# Antibody substitutions against a Halobacteriales MoaD/ThiS family protein

A lysine in an Asp-Ser-Lys-Gly-Arg loop marked the site where an antibody Fv met its target, a MoaD/ThiS family protein from Halobacteriales. All structures and binding changes here were computed, and none was checked by experiment.

Target sequence: MRTEFVLRGTLADAVDAGAEAVSLERDVAGETVGAAVETLTDAYPALEPLVLDSKGRLRAHLALRRDGEDVRDGAWLATPLAAGERLELEPGTKGGC

Starting Fv, numbered sequentially along each chain: VH: QVQLQQPGAELVKPGASVKLSCKASGYTFDYVEFHWVKQRPGRGLEWIGRIRLYSRRAKYNEKFKSKATLTVDKPSSTAYMQLSSLTSEDSAVYYCARYDLYDDSDGEYWGQGTTVTVSS VL: QAVVTQESALTTSPGETVTLTCRSSTGAVGIDNDVNWVQEKPDHLFTGLIGGDGIRVPGVPARFSGSLIGNKAALTITGAQTEDEAIYFCALFIRSLLVFGGGTKLTVL

Structure prediction before any mutation:
């Protein structure tokens, strides 16, 4: 399933040094946002520690949006994907660590 | 409330393959992952890998990448592990364990284990 | 490769407080490691005790608690009972991989 990933902030910089935003297209072998994220971090290992915690869950400070809506407000990682969808990943400013 | 059902024993011949099952019953969310663990007497626990129900994607301990293949059947909430090219070193108890990715307070649950015996 | 180290054996008495520790070769153990504690009793009976952030698995007695002490994870049994004689494993998530410690044999005399 062809999926566009829009990376912002430190995520963009990790893929393209100095960039504030990067758009990537990948074929996702699966039907969920979770499968898409795994596909992305497999292709770009430098993203894994920025996107995923030690259990491989989305980091709490990271926003992942499908069609402008945060997936945590819905089915989270089990959120369905359609072909040609656009996922936006953005570091948040939630709670310090 | 969640229970993991594993077959008690499997007797197999060297060079063959075996497919072990782990069926979750009770209440199960899509946000779970199944882990597989090998135990031999006096050797502690070895993590083999895990597979996620919602994505059907697995990650493996490098030691087991060529030995184990993890799959899952989402409608039945059943995880499978196939062990290939069996040798006496594969004789062990194999556990599945379920972890909840969404809610850490739901904890983790272990199956009773399947004893695999590789003998001629 | 990460190595997770636990005491090989500890002895306590009924009613005593005992603390088991779990250390990682990769550095200090923190909340990013999602420390898990598992009890093994005879007959290969594995029971999850403590999950992420030190949360007890439902049904686990309140005398079991998980914490971070210094650079290590700790399992504390407050008021040990004879049925707590078992092998205790810690497991750490390290970059999405689960790494088990060698296990601590707890004897309650």
């Amino acid at each position: 399933m062809r999926t566009e990933f829009v990376l912002r902030g430190t995520l963009a910089d990790a893929v393209d040094a100095g960039a504030e935003a990067v758009s990537l297209e990948r074929d996702v072998a699966g039907e969920t946002v979770g499968a898409a994220v795994e596909t992305l971090t497999d292709a770009y290992p430098a993203l894994e520690p920025l996107v995923l915690d030690s259990k491989g869950r989305l980091r709490a400070h990271l926003a992942l949006r499908r069609d402008g809506e945060d997936v945590r407000d819905g089915a989270w990682l089990a959120t369905p994907l359609a072909a040609g969808e656009r996922l936006e990943l953005e570091p948040g400013t939630k709670g310090g660590c | 409330q969640v229970q993991l059902q594993q077959p008690g024993a499997e007797l197999v011949k060297p060079g063959a393959s075996v497919k072990l099952s782990c069926k979750a019953s009770g209440y199960t969310f899509d946000y779970v992952e199944f882990h597989w663990v090998k135990q031999r007497p006096g050797r502690g626990l070895e993590w083999i890998g895990r597979i996620r129900l919602y994505s059907r994607r697995a990650k493996y301990n490098e030691k087991f990448k060529s030995k184990a293949t993890l799959t899952v059947d989402k409608p039945s909430s059943t995880a499978y592990m196939q062990l290939s090219s069996l040798t006496s070193e594969d004789s062990a108890v194999y556990y599945c364990a379920r972890y909840d990715l969404y809610d850490d307070s739901d904890g983790e649950y272990w199956g009773q284990g399947t004893t695999v015996t590789v003998s001629s | 490769q990460a190595v997770v180290t636990q005491e090989s054996a500890l002895t306590t008495s009924p009613g005593e407080t005992v603390t088991l520790t779990c250390r990682s070769s990769t550095g200090a153990v923190g909340i990013d490691n999602d420390v898990n504690w598992v009890q093994e009793k005879p007959d290969h009976l594995f029971t999850g005790l403590i999950g992420g952030d030190g949360i007890r698995v439902p049904g686990v007695p309140a005398r079991f608690s998980g914490s971070l002490i210094g650079n290590k994870a700790a399992l504390t049994i407050t008021g040990a009972q004879t049925e707590d004689e078992a092998i205790y494993f810690c497991a750490l998530f390290i970059r999405s991989l689960l790494v088990f410690g060698g296990g601590t044999k707890l004897t309650v005399l």

That lysine, target Lys55, and nearby Arg57 initially faced acidic antibody residues. Heavy-chain arginines met target Glu38 on a helix, while heavy-chain tyrosines lay against target Trp76 and Leu77. Each variant was compared with the parent, the best design up to that point.

## Heavy-chain Tyr99→Gln and Asp103→Glu

Tyr99→Gln with Asp103→Glu, both in CDR-H3, ranked better and became the parent. Gln99 packed against target Lys55, which the tyrosine had only grazed. Glu103 reached target Trp76, whereas the shorter aspartate had no stable partner. Heavy-chain Asp106 and light-chain Asn36 also engaged the lysine's loop, though heavy-chain Arg52 let go of target Gly56. Either substitution could have driven the gain.

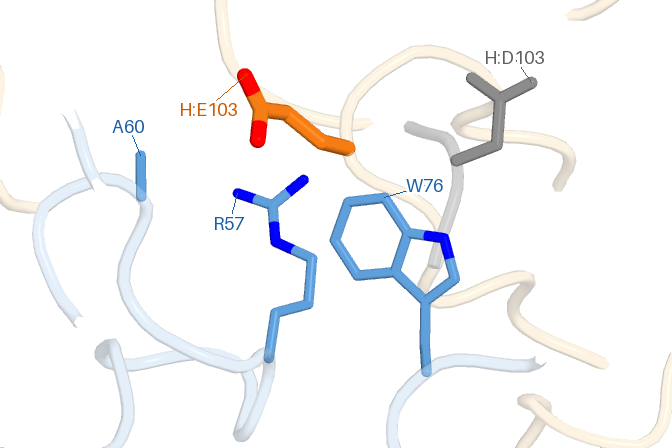
Heavy-chain Asp103→Glu near target Arg57, Ala60 and Trp76, with the old side chain gray, the new one orange and the target blue. The close-ups each come from a single predicted structure, whose polar contacts are dashed; some don't hold up in repeat predictions, and the text doesn't count them.

## Heavy-chain Tyr54→Thr and light-chain Asn36→Asp

Combining Tyr54→Thr with Asn36→Asp was predicted to be severely damaging. Tyr54 had rested on target Gly34, Leu77 and Ala78, and Asn36 had hydrogen-bonded to target Lys55. The variant could not be placed reliably. Threonine may be too small to cover the ring's patch, but its effect was not isolated.

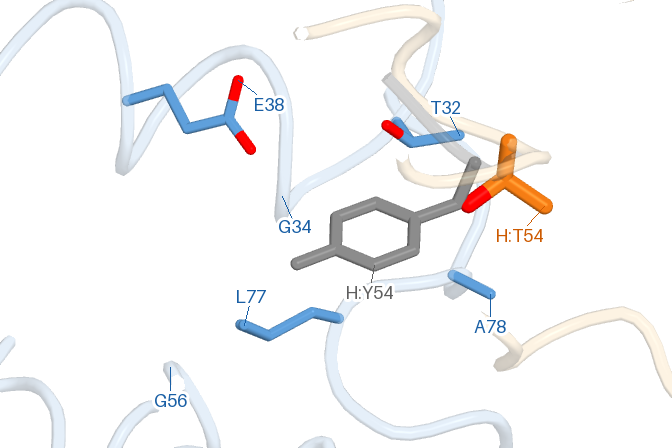
Heavy-chain Tyr54→Thr overlaid on the parent's pose, near target Thr32, Gly34, Leu77 and Ala78.

## Heavy-chain Arg52→Gln and Tyr102→Val

The variant carrying Arg52→Gln and Tyr102→Val ranked level with the parent, which was kept. Glutamine gave up the salt bridge to target Glu38, but heavy-chain Arg50 formed one instead, perhaps compensating. Valine still packed against target Trp76, suggesting that this contact did not require an aromatic ring.

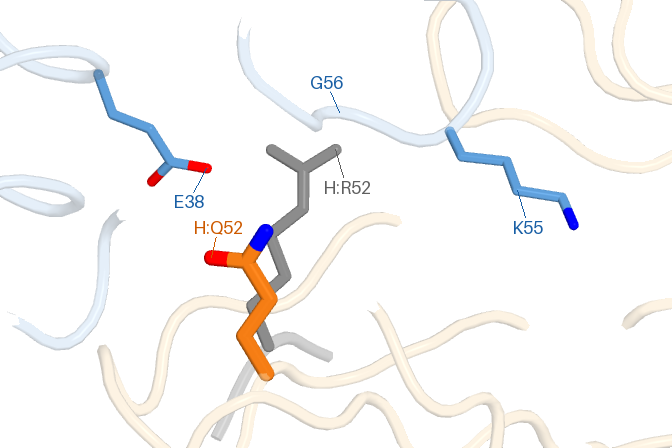
Heavy-chain Arg52→Gln beside target Glu38, Lys55 and Gly56.

## Heavy-chain Tyr31→Phe and Arg52→Val

Together, Tyr31→Phe and Arg52→Val ranked worse. The tyrosine had lain on target Trp76 and Leu77, and the arginine had paired with target Glu38. One substitution removed a hydroxyl and the other a long, charged side chain. With no dependable model of the complex, neither could be singled out.

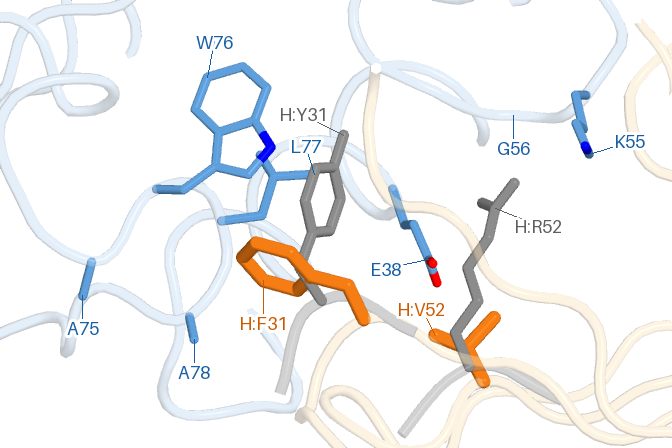
Heavy-chain Tyr31→Phe and Arg52→Val with target Glu38, Trp76, Leu77 and neighbors.

## Light-chain Ile94→His

Ile94→His in CDR-L3 was predicted to be advantageous and was carried forward. Isoleucine had made no lasting contact, and histidine only brushed target Ser54. Heavy-chain Arg52 regained its hold on target Gly56, while heavy-chain Asp106 lost its salt bridge. The histidine's own contacts did not explain the gain, which may have been indirect.

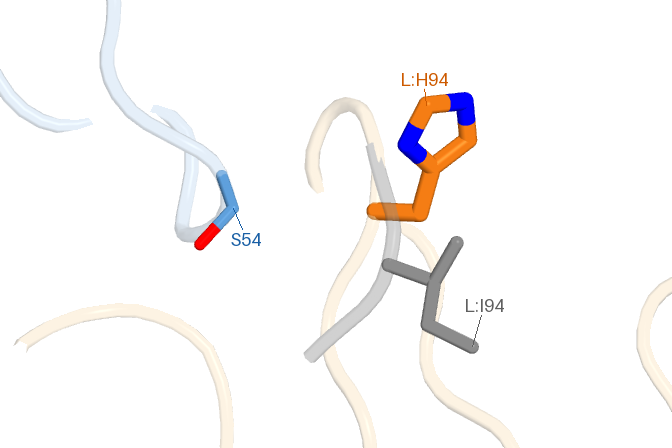
Light-chain Ile94→His next to target Ser54.

## Heavy-chain Arg50→Ser

Arg50→Ser was predicted to destabilize the complex greatly. Arg50 had made only marginal contact with target Glu38, and serine had no steady partner. Other contacts disappeared: heavy-chain Arg52 with the target Lys55 backbone, heavy-chain Tyr54 with target Leu77, and the heavy-chain Tyr102 backbone with target Arg57. The arginine may have supported neighboring loops while supplying positive charge near Glu38.

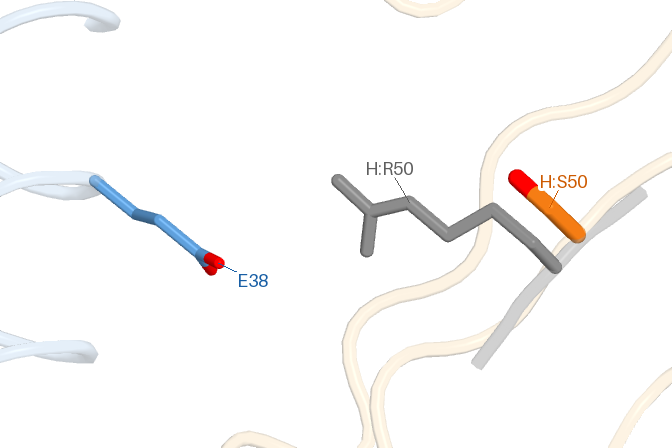
Heavy-chain Arg50→Ser near target Glu38.

## Heavy-chain Lys59→Tyr and Glu103→Ile

Pairing Lys59→Tyr with Glu103→Ile ranked far worse. In the parent, Lys59 formed a salt bridge with target Glu48. Glu103 formed another with target Arg72 and packed against target Ala60 and Trp76. No trustworthy pose emerged, but neither uncharged replacement could have preserved its ion pair, a plausible cause.

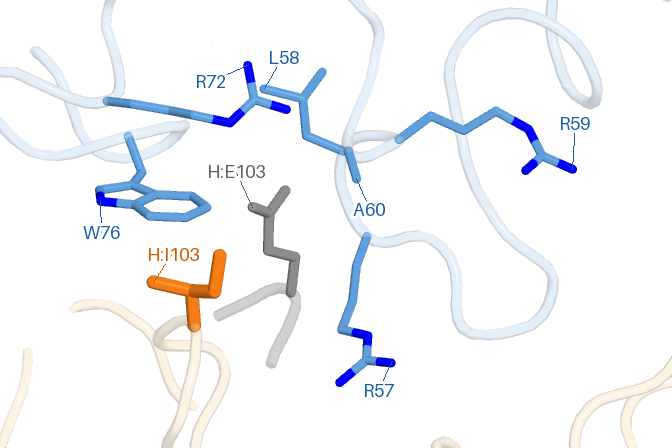
Heavy-chain Glu103→Ile overlaid on the parent's pose, near target Arg57, Ala60, Arg72 and Trp76.

## Heavy-chain Glu103→Lys

The charge reversal Glu103→Lys was predicted to be damaging. Lysine lost the salt bridge to target Arg72, the packing on Ala60 and Trp76, and the backbone hydrogen bond to target Arg57. New salt bridges from heavy-chain Asp106 did not make up for this. The target's arginines probably favor an acid here.

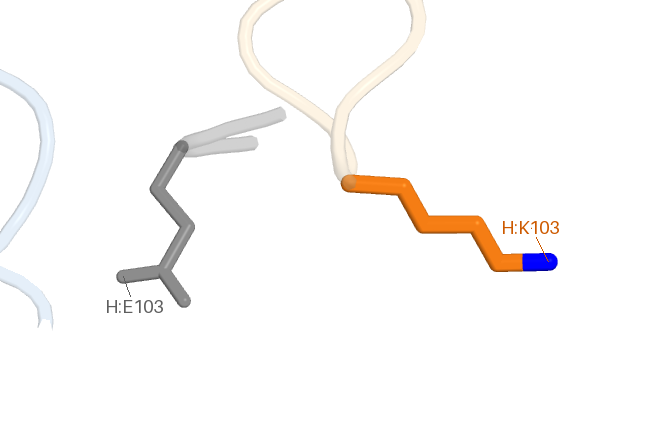
Heavy-chain Glu103→Lys, with no target residue close enough to be drawn.

## Heavy-chain Arg52→Glu and light-chain Phe93→Asp

Introducing both Arg52→Glu and Phe93→Asp was predicted to be strongly destabilizing. Arg52 had linked target Glu38 to the backbone of target Lys55 and Gly56, while Phe93 had covered target Ser54 and Lys55. The variant's position was uncertain. Repulsion from Glu38, loss of the aromatic surface, or both could have been responsible.

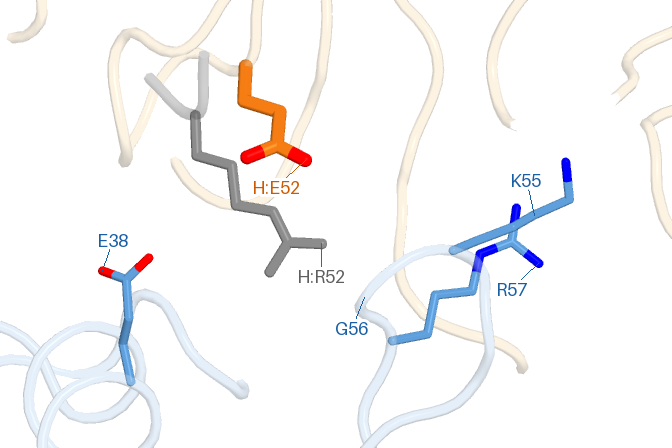
Heavy-chain Arg52→Glu with target Glu38, Lys55, Gly56 and Arg57.

## Heavy-chain Tyr102→Asn and light-chain Arg95→Lys

Tyr102→Asn alongside Arg95→Lys was predicted to be tolerated, with no gain to displace the parent. Asn102 lost the packing on target Trp76. Lys95 kept the positive charge but lost both the salt bridge to target Glu48 and a backbone hydrogen bond to target Ser54. New contacts from heavy-chain Ser55 to target Ala35 and Glu38 may have offset these losses.

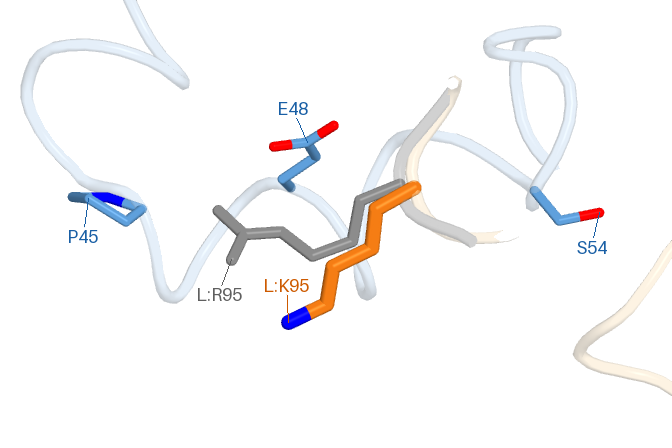
Light-chain Arg95→Lys near target Pro45, Glu48 and Ser54.

## Light-chain Phe93→Leu and Ser96→Val

With Phe93→Leu and Ser96→Val, the design ranked much worse. Phe93 had packed on target Ser54 and Lys55, and Ser96 had bonded to Ser54 backbone to backbone. No reliable complex was obtained. Leucine lacks the flat ring, and branched valine might distort CDR-L3, but their effects were not separated.

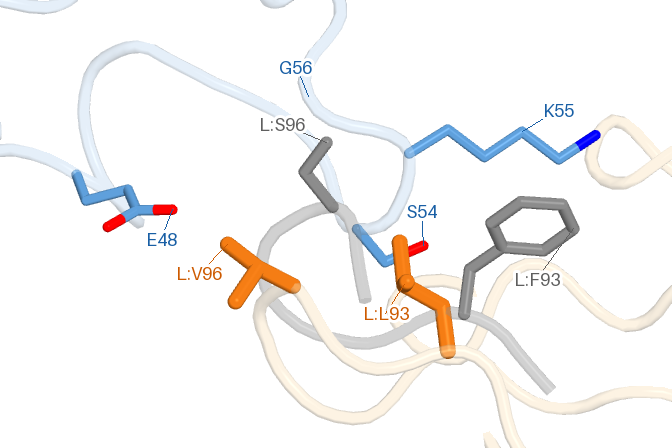
Light-chain Phe93→Leu and Ser96→Val overlaid on the parent's pose, near target Glu48, Ser54, Lys55 and Gly56.

## Light-chain Asn36→Asp

On its own, Asn36→Asp ranked worse. The hydrogen bond to target Lys55 became a salt bridge, while heavy-chain Tyr102 lost its backbone bond to target Arg57. Burying a carboxylate means stripping away its water, and that cost may have outweighed the new ion pair.

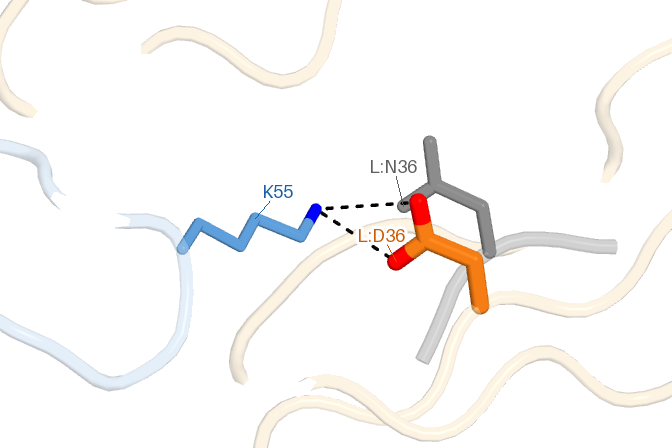
Light-chain Asn36→Asp facing target Lys55.

## Light-chain Arg95→Lys and Ser96→Gly

Arg95→Lys plus Ser96→Gly was predicted to destabilize the complex. Both positions kept their backbone bonds to target Ser54, but the salt bridge to target Glu48 disappeared. Because Lys95 had been tolerated in another pairing, glycine's flexibility was a possible, unproven cause.

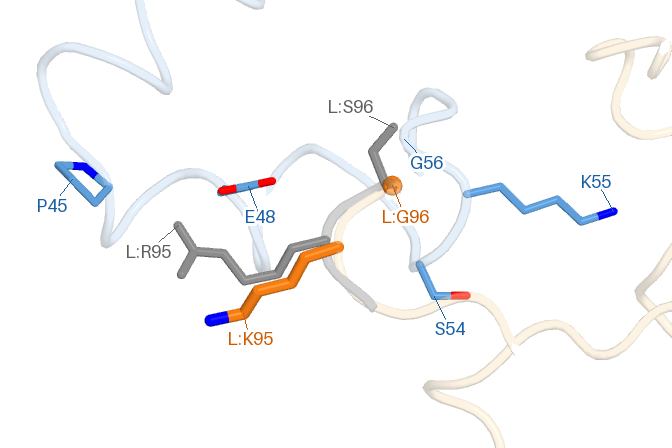
Light-chain Arg95→Lys and Ser96→Gly near target Pro45, Glu48, Ser54 and Lys55.

## Light-chain Arg95→Glu

The single substitution Arg95→Glu ranked worse. Arginine had engaged target Glu48 and the Ser54 backbone, whereas glutamate held no persistent contact. Repulsion from Glu48 would explain why an acid was costly where lysine could be accommodated.

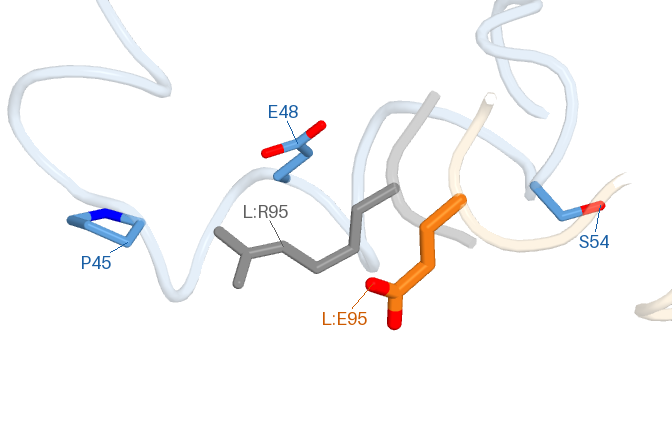
Light-chain Arg95→Glu near target Pro45, Glu48 and Ser54.

## Heavy-chain Tyr31→Asn and Asp106→Glu

Tyr31→Asn with Asp106→Glu was predicted to stabilize the complex greatly, and this variant became the parent. In CDR-H1, ring packing on target Trp76 and Leu77 gave way to hydrogen bonds with the backbone of target Ala75, Leu77 and Ala78, which suited a small amide. In CDR-H3, Asp106 had lacked a steady partner, but the longer glutamate formed salt bridges with target Lys55 and Arg57. Both substitutions plausibly helped, though neither was tried alone.

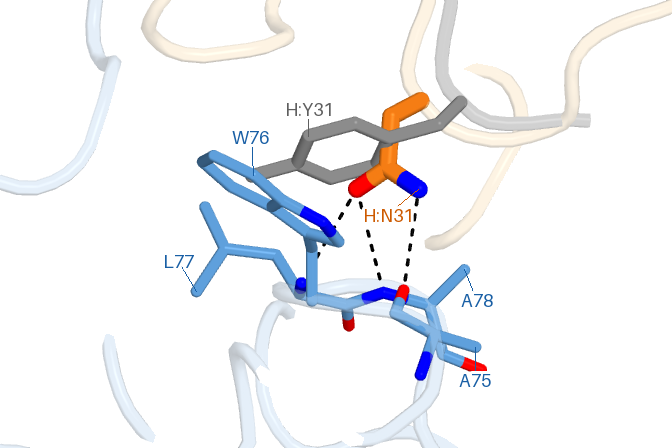
Heavy-chain Tyr31→Asn beside target Ala75, Trp76, Leu77 and Ala78.

## Light-chain Asp34→Glu

Asp34→Glu left the ranking essentially unchanged and was not adopted. Either acid hydrogen-bonded to target Ser54, packed on Lys55 and paired with Arg57, while sitting near the like charge of target Asp53. Light-chain Ile31 gained contacts as heavy-chain Gln99 lost its packing on Lys55, perhaps an even exchange.

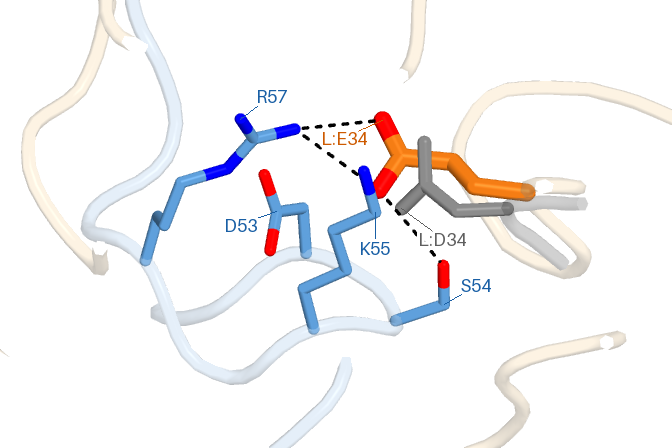
Light-chain Asp34→Glu among target Asp53, Ser54, Lys55 and Arg57.

## The resulting design and the target's preferences

The best design carried heavy-chain Tyr31→Asn, Tyr99→Gln, Asp103→Glu and Asp106→Glu, plus light-chain Ile94→His. It ranked far better than the starting Fv, and its interface was modelled with confidence.

Final Fv: VH: QVQLQQPGAELVKPGASVKLSCKASGYTFDNVEFHWVKQRPGRGLEWIGRIRLYSRRAKYNEKFKSKATLTVDKPSSTAYMQLSSLTSEDSAVYYCARQDLYEDSEGEYWGQGTTVTVSS VL: QAVVTQESALTTSPGETVTLTCRSSTGAVGIDNDVNWVQEKPDHLFTGLIGGDGIRVPGVPARFSGSLIGNKAALTITGAQTEDEAIYFCALFHRSLLVFGGGTKLTVL

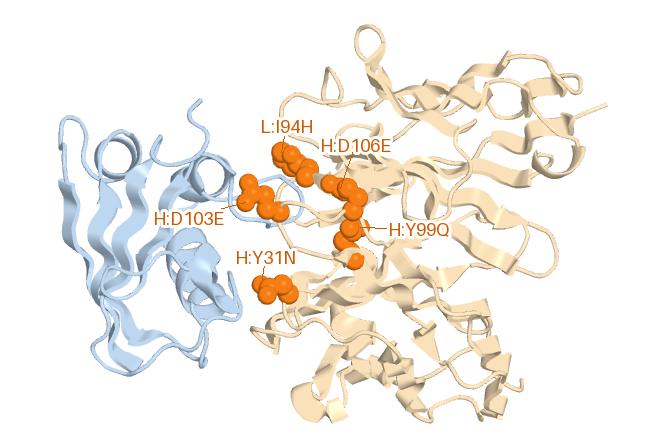
The final complex, with the target pale blue, the Fv pale orange and side chains that differ from the start as orange spheres.

Around target Lys55 and Arg57, the predictions favored acids at heavy-chain 106 and light-chain 34, with neutral amides at heavy-chain 99 and light-chain 36. Light-chain Phe93, His94 and Ser96 accompanied the best fit to this loop, although Phe93 and Ser96 were only changed in pairs.

Near target Trp76, the predictions favored glutamate at heavy-chain 103, within reach of target Arg72, and asparagine at heavy-chain 31 to bond with the target backbone. Heavy-chain Tyr54 supplied nonpolar packing, while heavy-chain 102 accepted smaller side chains.

The target's acidic side was best met by positive charge: heavy-chain Arg50, Arg52 and Arg57 near target Glu38, and light-chain Arg95 near target Glu48. The clearest things to avoid, by these predictions, were shrinking heavy-chain Arg50 despite its sparse contacts, reversing the charge at heavy-chain 103 or light-chain 95, and adding an acid at light-chain 36.